# A minibinder against a helical face of UDP-N-acetyl-D-mannosamine dehydrogenase

A tyrosine ringed by binder side chains marked the site on the target, UDP-N-acetyl-D-mannosamine dehydrogenase from Priestia megaterium. It lay against the second and third helices of a 65-residue minibinder.

Target sequence: MGFHPGLVGGHCIGVDPYYFIYQAEILGYHSQIMAAGRRVNDNMPIFVTDNVIRKLIQSNKNVKQACIYVMGITFKEDCPDMRNSKAVEVCKQLSTYGVNIKVVDPVVEKAEFNKEFSMELTNIEDVQNADCLIFLVAHRQFQELSPMDFARMLKPQDPQTEHVIVDIKNIFKRKDIEEKGYSYWSL

Starting binder: GITRAELEAMSIEELRAWLDENMPRLPMAMMRAELGGNPASQHFVRMVKAAVEILEEKVEREYGQ

The two are predicted to dock like this:
């Protein structure tokens, strides 16, 4: 806001031009941070979905016929609230591809889910013959899953295809999943 | 990754250069931090925000008033 006081006879009578230049640049950086946040909110469902579809193709799956389970639909782990859920946005975006989706959430009320999506939730113990598991929420029940649980939930292994684990919340270690012969993707 | 102390040691011009170079990485880093919970990405997002704050403080100190 001021000029260097000693430059003009000891008086600061104008604003230093560099002050305005830097303040404009600082405002620009703030704007870029806000734009980045908005871009995440607007593009996340598409980005995640495109990568899931890409991974299925790379794993030699017939995307149209693949059985996909979305694991978690709430706003955050261990909370029954679906309002403002990024997982809901991803699920809706996946549906635009016409793929076969089933949803598992051990925390959300079944009636509330049915009202919102006109679908029935699948119980976690009923997950079977899956081509792909997409973990969108880190519910404790998902964190407790073991390699034996994956073997139960996924289709029998086939030398011509790979079953796909999408782990958005990084609940599992890539190495542990890939050692079992599964394909792994995360952000 | 970079620390706040390292950012505070930078000149105004060094901070501007760092921000210009690193700001393009911000959208993906925010996605990994927010949706994926990635600790390194969370730190990077915090450091970008800190860099802007530090730059503003240095500009005010040197050119303010």
């Amino acid at each position: 806001m001021g000029f260097h006081p000693g430059l003009v006879g000891g008086h600061c009578i104008g604003v230093d031009p560099y002050y305005f230049i830097y303040q404009a640049e600082i405002l620009g950086y703030h704007s870029q941070i806000m734009a980045a946040g908005r871009r995440v909110n607007d593009n996340m469902p598409i980005f995640v979905t495109d990568n899931v579809i890409r991974k299925l193709i790379q794993s030699n799956k017939n995307v149209k016929q693949a059985c996909i389970y979305v694991m978690g639909i709430t706003f955050k782990e261990d909370c029954p609230d679906m309002r403002n859920s990024k997982a809901v946005e991803v699920c809706k975006q996946l549906s635009t591809y016409g793929v076969n989706i089933k949803v598992v959430d051990p925390v959300v009320e079944k009636a509330e889910f049915n009202k919102e999506f006109s679908m029935e939730l699948t119980n976690i113990e009923d997950v079977q013959n899956a081509d792909c598991l997409i973990f969108l929420v880190a519910h404790r029940q998902f964190q407790e899953l073991s390699p034996m649980d994956f073997a139960r939930m996924l289709k029998p292994q086939d030398p011509q295809t790979e079953h796909v684990i999408v782990d958005i919340k990084n609940i599992f270690k890539r190495k542990d999943i890939e050692e079992k012969g599964y394909s792994y993707w995360s952000l | 990754g970079i620390t706040r102390a390292e950012l505070e040691a930078m000149s105004i011009e060094e901070l501007r250069a760092w921000l210009d170079e690193n700001m393009p990485r911000l959208p993906m880093a925010m996605m990994r931090a927010e949706l994926g919970g990635n600790p390194a990405s969370q730190h990077f997002v915090r450091m970008v925000k800190a860099a802007v704050e530090i730059l503003e403080e240095k500009v005010e100190r040197e050119y303010g008033q």

That tyrosine, Tyr29, belonged to a helical stretch of the target running from Tyr19 and Tyr22 through Ile26 and Ile33 to Arg39, Val40, Met44 and Phe47. All structures and outcomes described here were predicted by computation, and none was tested by experiment. Each candidate was made from, and compared with, the best design so far, called the reference.

## The aromatic patch and the surroundings of Arg39

With V59I, the predicted hold of the binder on the target was unchanged. Valine, in helix 3, rested against the target's Tyr19, Tyr22 and Ile26, and the extra methyl group of isoleucine found no new partner. The starting design remained the reference.

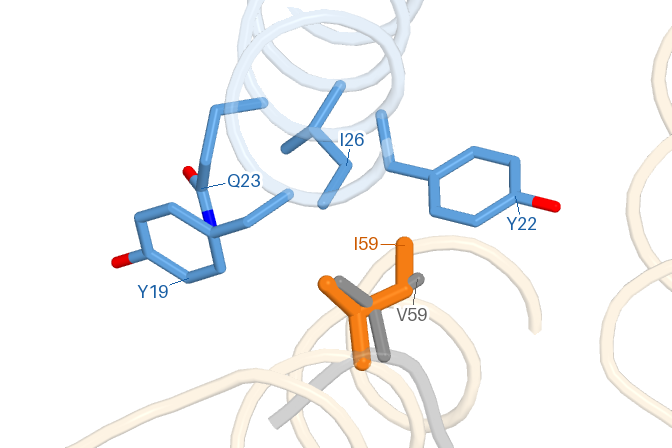
V59I beside target Tyr19, Tyr22, Gln23 and Ile26, with the old side chain gray, the new one orange and target residues blue. The close-ups each come from a single predicted structure, whose polar contacts are dashed; some don't hold up in repeat predictions, and the text doesn't count them.

Carrying P27E, the binder was predicted to bind better than the reference. Proline, in helix 2, had lain against the target's Ala36 and Arg39. Glutamate gave up Ala36 but formed a salt bridge with Arg39. The charge pair was a likely source of the gain, although removing a proline from a helix may also have helped. This candidate became the reference.

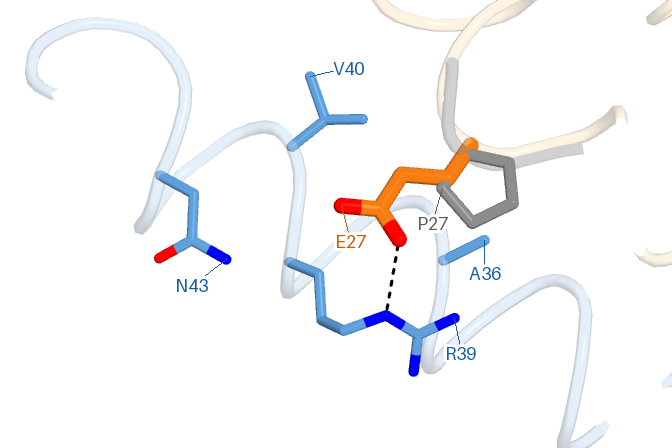
P27E beside target Ala36, Arg39, Val40 and Asn43.

Following Y63F, the target was expected to be bound as well as before. The ring, in helix 3, still met the target's Asp16, Tyr19 and Tyr22, losing only Tyr18. Its hydroxyl therefore seemed dispensable, but the substitution was not kept.

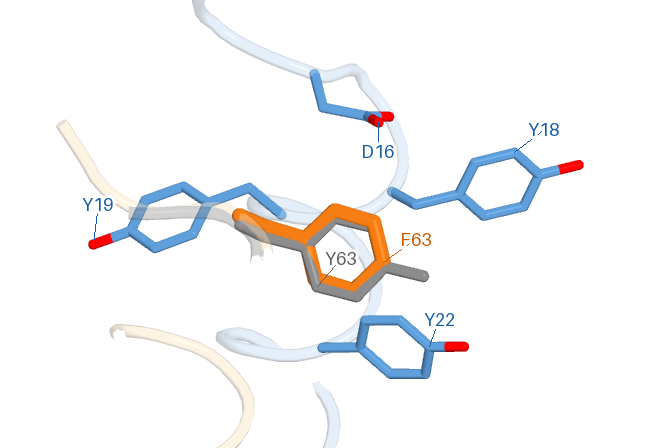
Y63F beside target Asp16, Tyr18, Tyr19 and Tyr22.

E27K amounted to a large downgrade in predicted binding. Lysine still lay along the target's Arg39, but the salt bridge gave way to two positive charges in proximity. Because packing persisted, charge appeared to be what mattered here, and the binder kept Glu27.

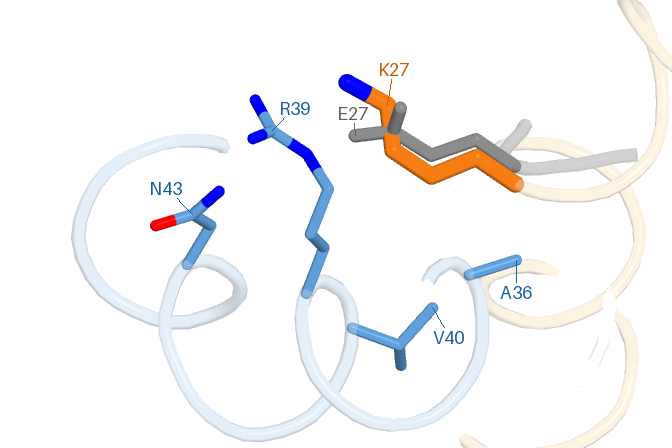
E27K beside target Ala36, Arg39, Val40 and Asn43.

## The target's C-terminus and nearby lysines

After R32I, the computed affinity for the target was lower. The binder's Arg32 had touched the target's last residue, Leu187, and donated a hydrogen bond to its backbone. Isoleucine preserved only the packing. The missing bond may explain the decline, although it did not appear in every model containing Arg32. Arginine stayed.

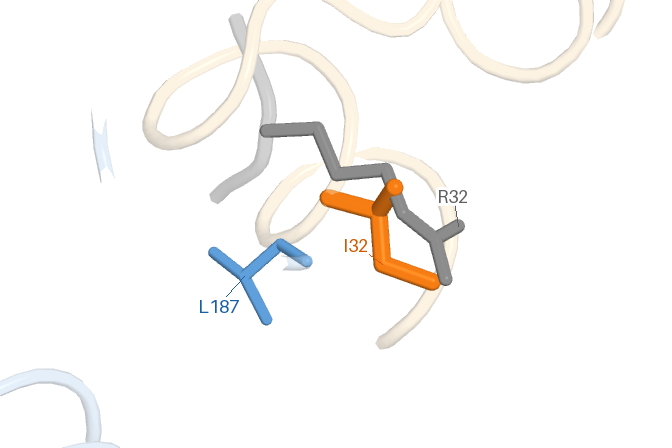
R32I beside target Leu187.

With E34A, the binder's modelled grip loosened. Its Glu34 had only grazed the target's Val40, Asn41, Lys86 and Lys169, and alanine made no lasting contact. Such slight contacts hardly explained the loss, but a carboxylate can attract lysines without forming a fixed salt bridge. Glutamate was retained.

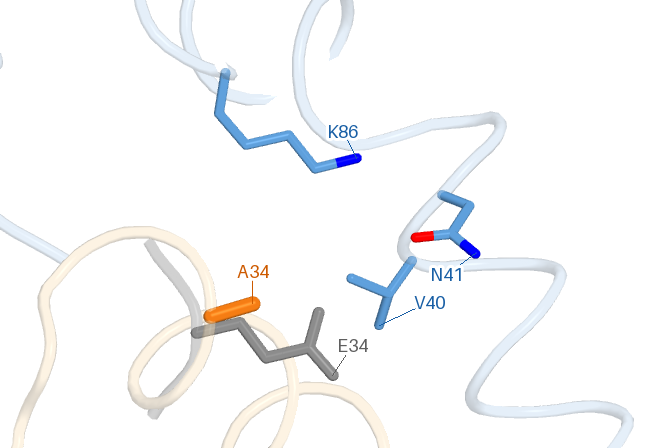
E34A beside target Val40, Asn41 and Lys86.

## The end of helix 3

Carrying Y63K, the binder was predicted to bind like the reference. Tyrosine had spread across the target's Asp16, Tyr18, Tyr19 and Tyr22, whereas lysine reached only Tyr19. Even the ring thus seemed to contribute less than its contacts suggested. The reference stood.

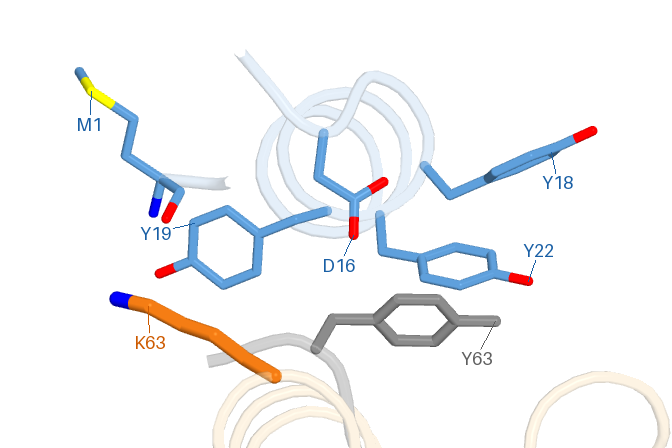
Y63K beside target Asp16, Tyr18, Tyr19 and Tyr22.

Following Q65E, the target was held about equally well in the model, and the substitution was set aside. The binder's terminal glutamine had merely brushed the target's Val15, and glutamate found no stable partner, as is common for a loose chain end.

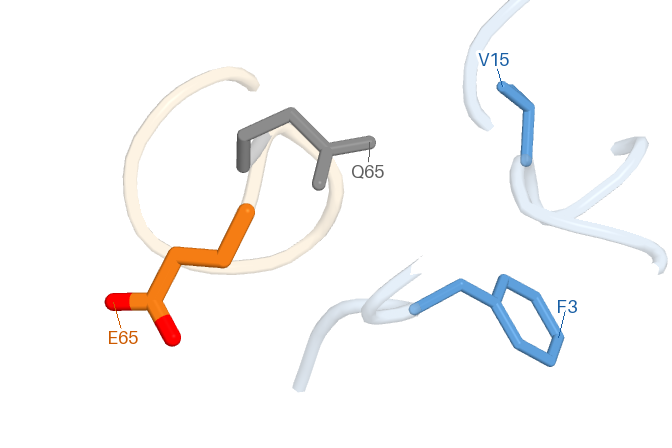
Q65E beside target Phe3 and Val15.

## Along the helical face

D20N could be regarded as neutral for predicted binding. Asparagine preserved the aspartate's hydrogen bond to the target's Tyr29 and added packing against it, while a backbone hydrogen bond between the binder's Arg16 and that tyrosine disappeared. The negative charge seemed unnecessary, but the reference was not displaced.

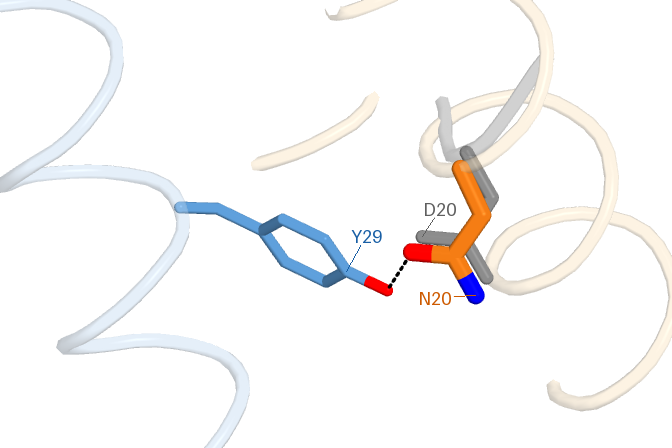
D20N beside target Tyr29.

After M30G, the computed affinity was about the same. Methionine had rested on the target's Ala36, and glycine scarcely reached Val40. Elsewhere, the binder's Glu27 and Met31 gained contacts with the target's Asn43, while Met31 left Leu187. These shifts may have offset one another, and Met30 stayed in the binder.

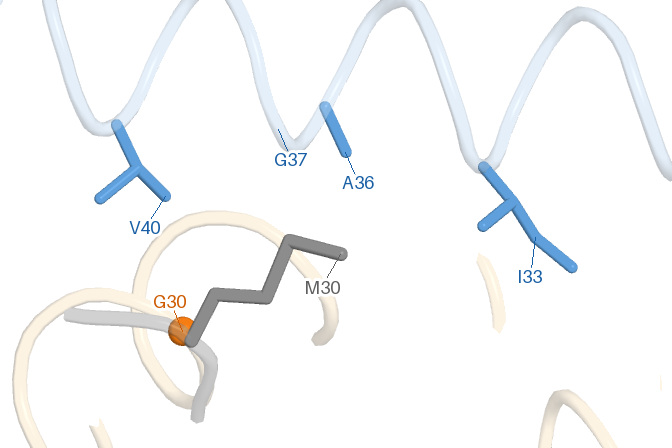
M30G beside target Ile33, Ala36, Gly37 and Val40.

With E60I, the predicted hold was unchanged. Glutamate, in helix 3, had formed hydrogen bonds to the target's Tyr19 and Gln23, whereas isoleucine only skimmed Gln23. Hydrogen bonds that compete with water often yield little net energy, which may have applied here. The substitution was dropped.

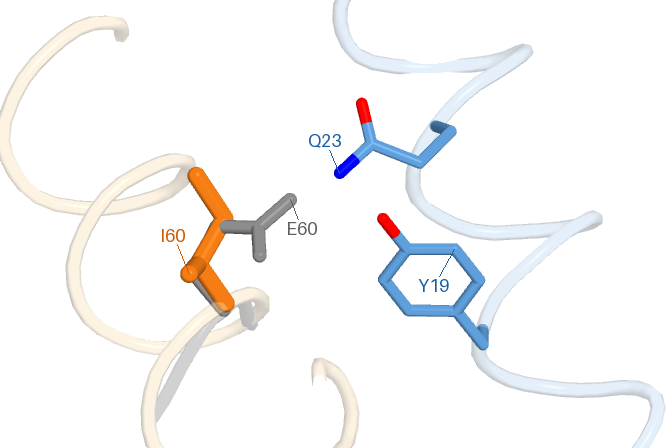
E60I beside target Tyr19 and Gln23.

## Helix 2 and its partners

Carrying E34M, the binder was predicted to bind worse than the reference. Methionine retained faint contact with the target's Val40 and Asn41, but none with Lys86 or Lys169. A small and a long neutral side chain had now both fallen short, strengthening the inference that the charge counted. The binder again kept Glu34.

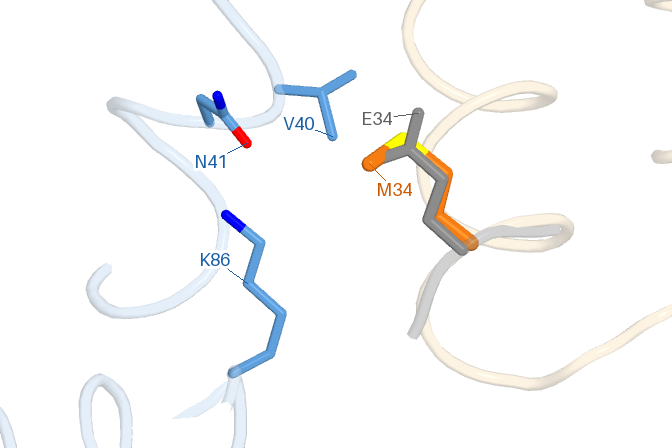
E34M beside target Val40, Asn41 and Lys86.

Following L35Y, the target was expected to be bound better than by the reference. Like leucine, tyrosine lay against the target's Met44 and Lys86 and made a backbone hydrogen bond with Lys169, but it exchanged Ile168 and Leu187 for Val40. The binder's Gly36 also gained a backbone hydrogen bond to the target's Asn170. The broad ring probably seated this end of the helix more snugly. This candidate became the reference.

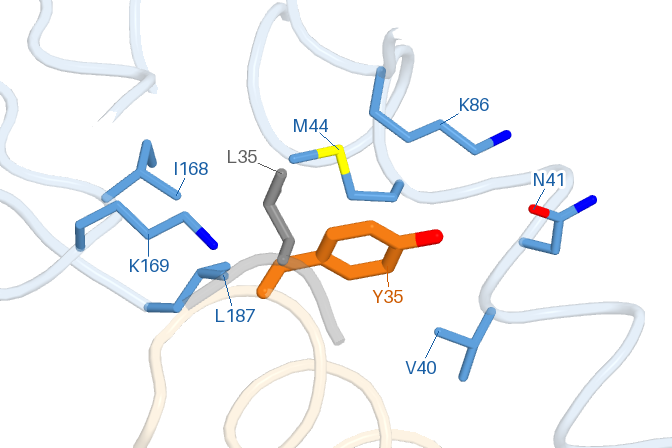
L35Y beside target Val40, Met44, Lys86, Ile168, Lys169 and Leu187.

M23L counted as a neutral substitution for predicted binding. Methionine had stretched across the target's Tyr29, Gln32 and Ile33, while the shorter, branched leucine met only Tyr29. The extra reach apparently added little, and the reference remained as it was.

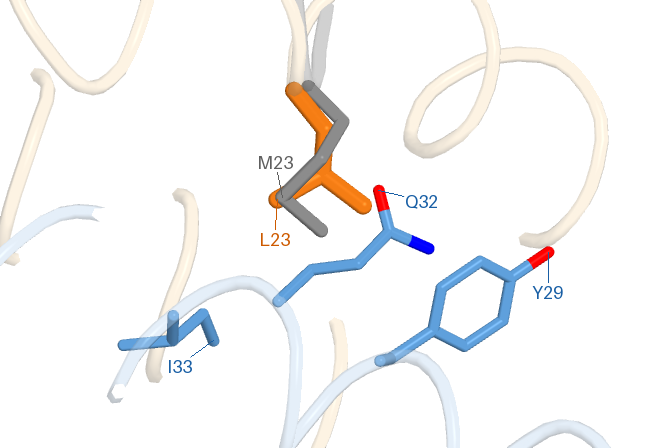
M23L beside target Tyr29, Gln32 and Ile33.

After G36L, the computed affinity was far lower. Leucine made new contacts with the target's Lys169 and Leu187, but the backbone hydrogen bond to Asn170 vanished, and the binder's Tyr35 lost touch with the target's Val40. Both features gained with L35Y were thus undone, suggesting that bulk prevented a close approach of the backbone. Glycine was kept.

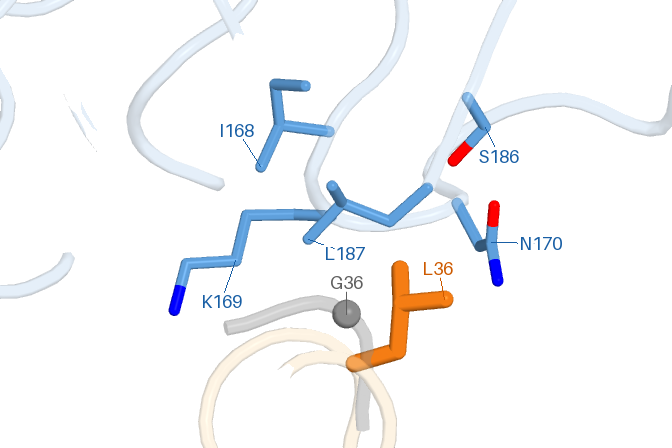
G36L beside target Ile168, Lys169, Asn170, Ser186 and Leu187.

## Around Tyr29 and Ile26

With D20F, the modelled hold neither tightened nor loosened. Phenylalanine lost the aspartate's hydrogen bond to the target's Tyr29 and hardly met that residue. The binder's Arg16 also lost its backbone bond with Tyr29, and its Val48 left the target's Ile33. The contacts did not explain why these losses were tolerated. Aspartate stayed.

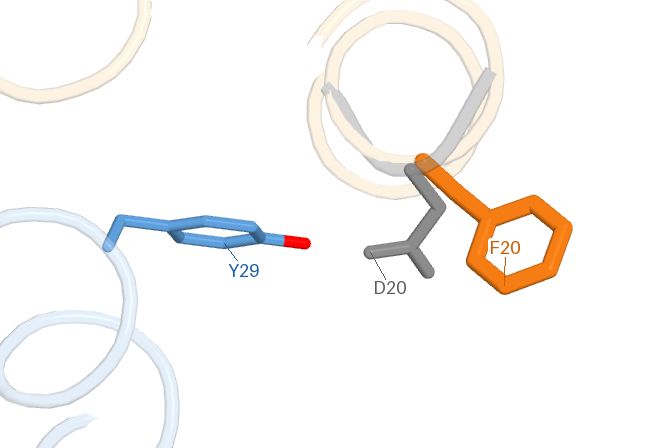
D20F beside target Tyr29.

Carrying E56L, the binder was predicted to bind much as the reference did. Glutamate and leucine both leaned on the target's Ile26, so the glutamate's methylene groups may already have supplied the useful nonpolar contact. The substitution was not adopted.

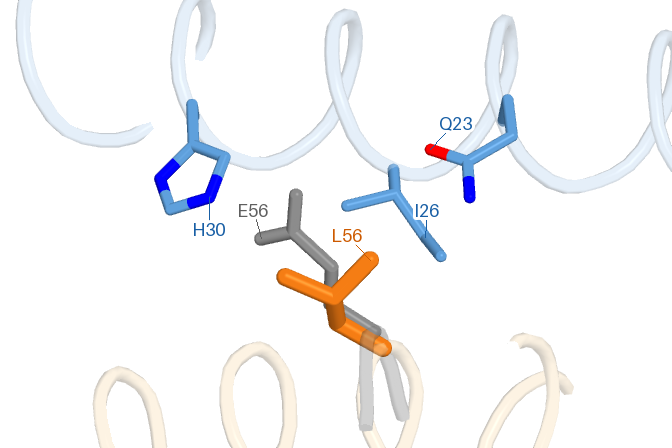
E56L beside target Gln23, Ile26 and His30.

## The interface as a whole

The best design carried P27E+L35Y and was predicted to bind far better than the starting binder, with a confidently modelled interface.

Final binder: GITRAELEAMSIEELRAWLDENMPRLEMAMMRAEYGGNPASQHFVRMVKAAVEILEEKVEREYGQ

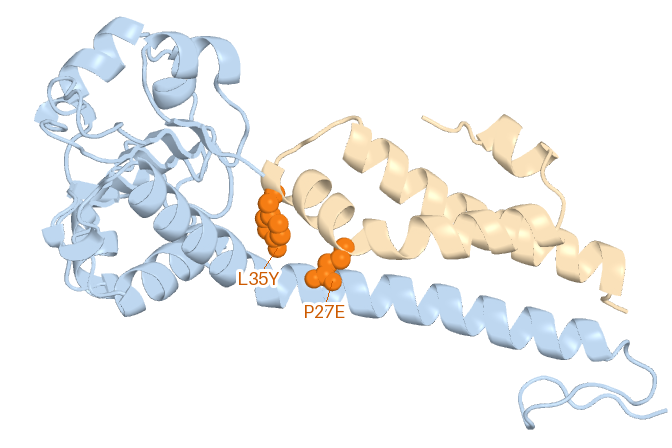
The final complex, with the target pale blue, the binder pale orange and the side chains that differ from the start as orange spheres.

The predictions were most sensitive to binder positions 27 to 36, in helix 2. They favored glutamate at 27, opposite the target's Arg39, and at 34, near its Lys86 and Lys169. They also preferred arginine at 32 beside the target's C-terminus, tyrosine at 35 against its Val40, Met44 and Lys86, and glycine at 36 next to its Asn170. They disfavored a positive charge at 27 and bulk at 36 most strongly, followed by nonpolar replacements at 32 or 34.

The rest of the interface was built largely on nonpolar binder residues, including Leu19, Leu26, Met28, Met31, Val52 and Leu55, whose importance was not probed. Substitutions at binder positions 20, 23, 30, 56, 59, 60, 63 and 65 left predicted binding about level, even when they added hydrophobic surface. On this target, the models favored complementary charge and a close fit at the end of helix 2.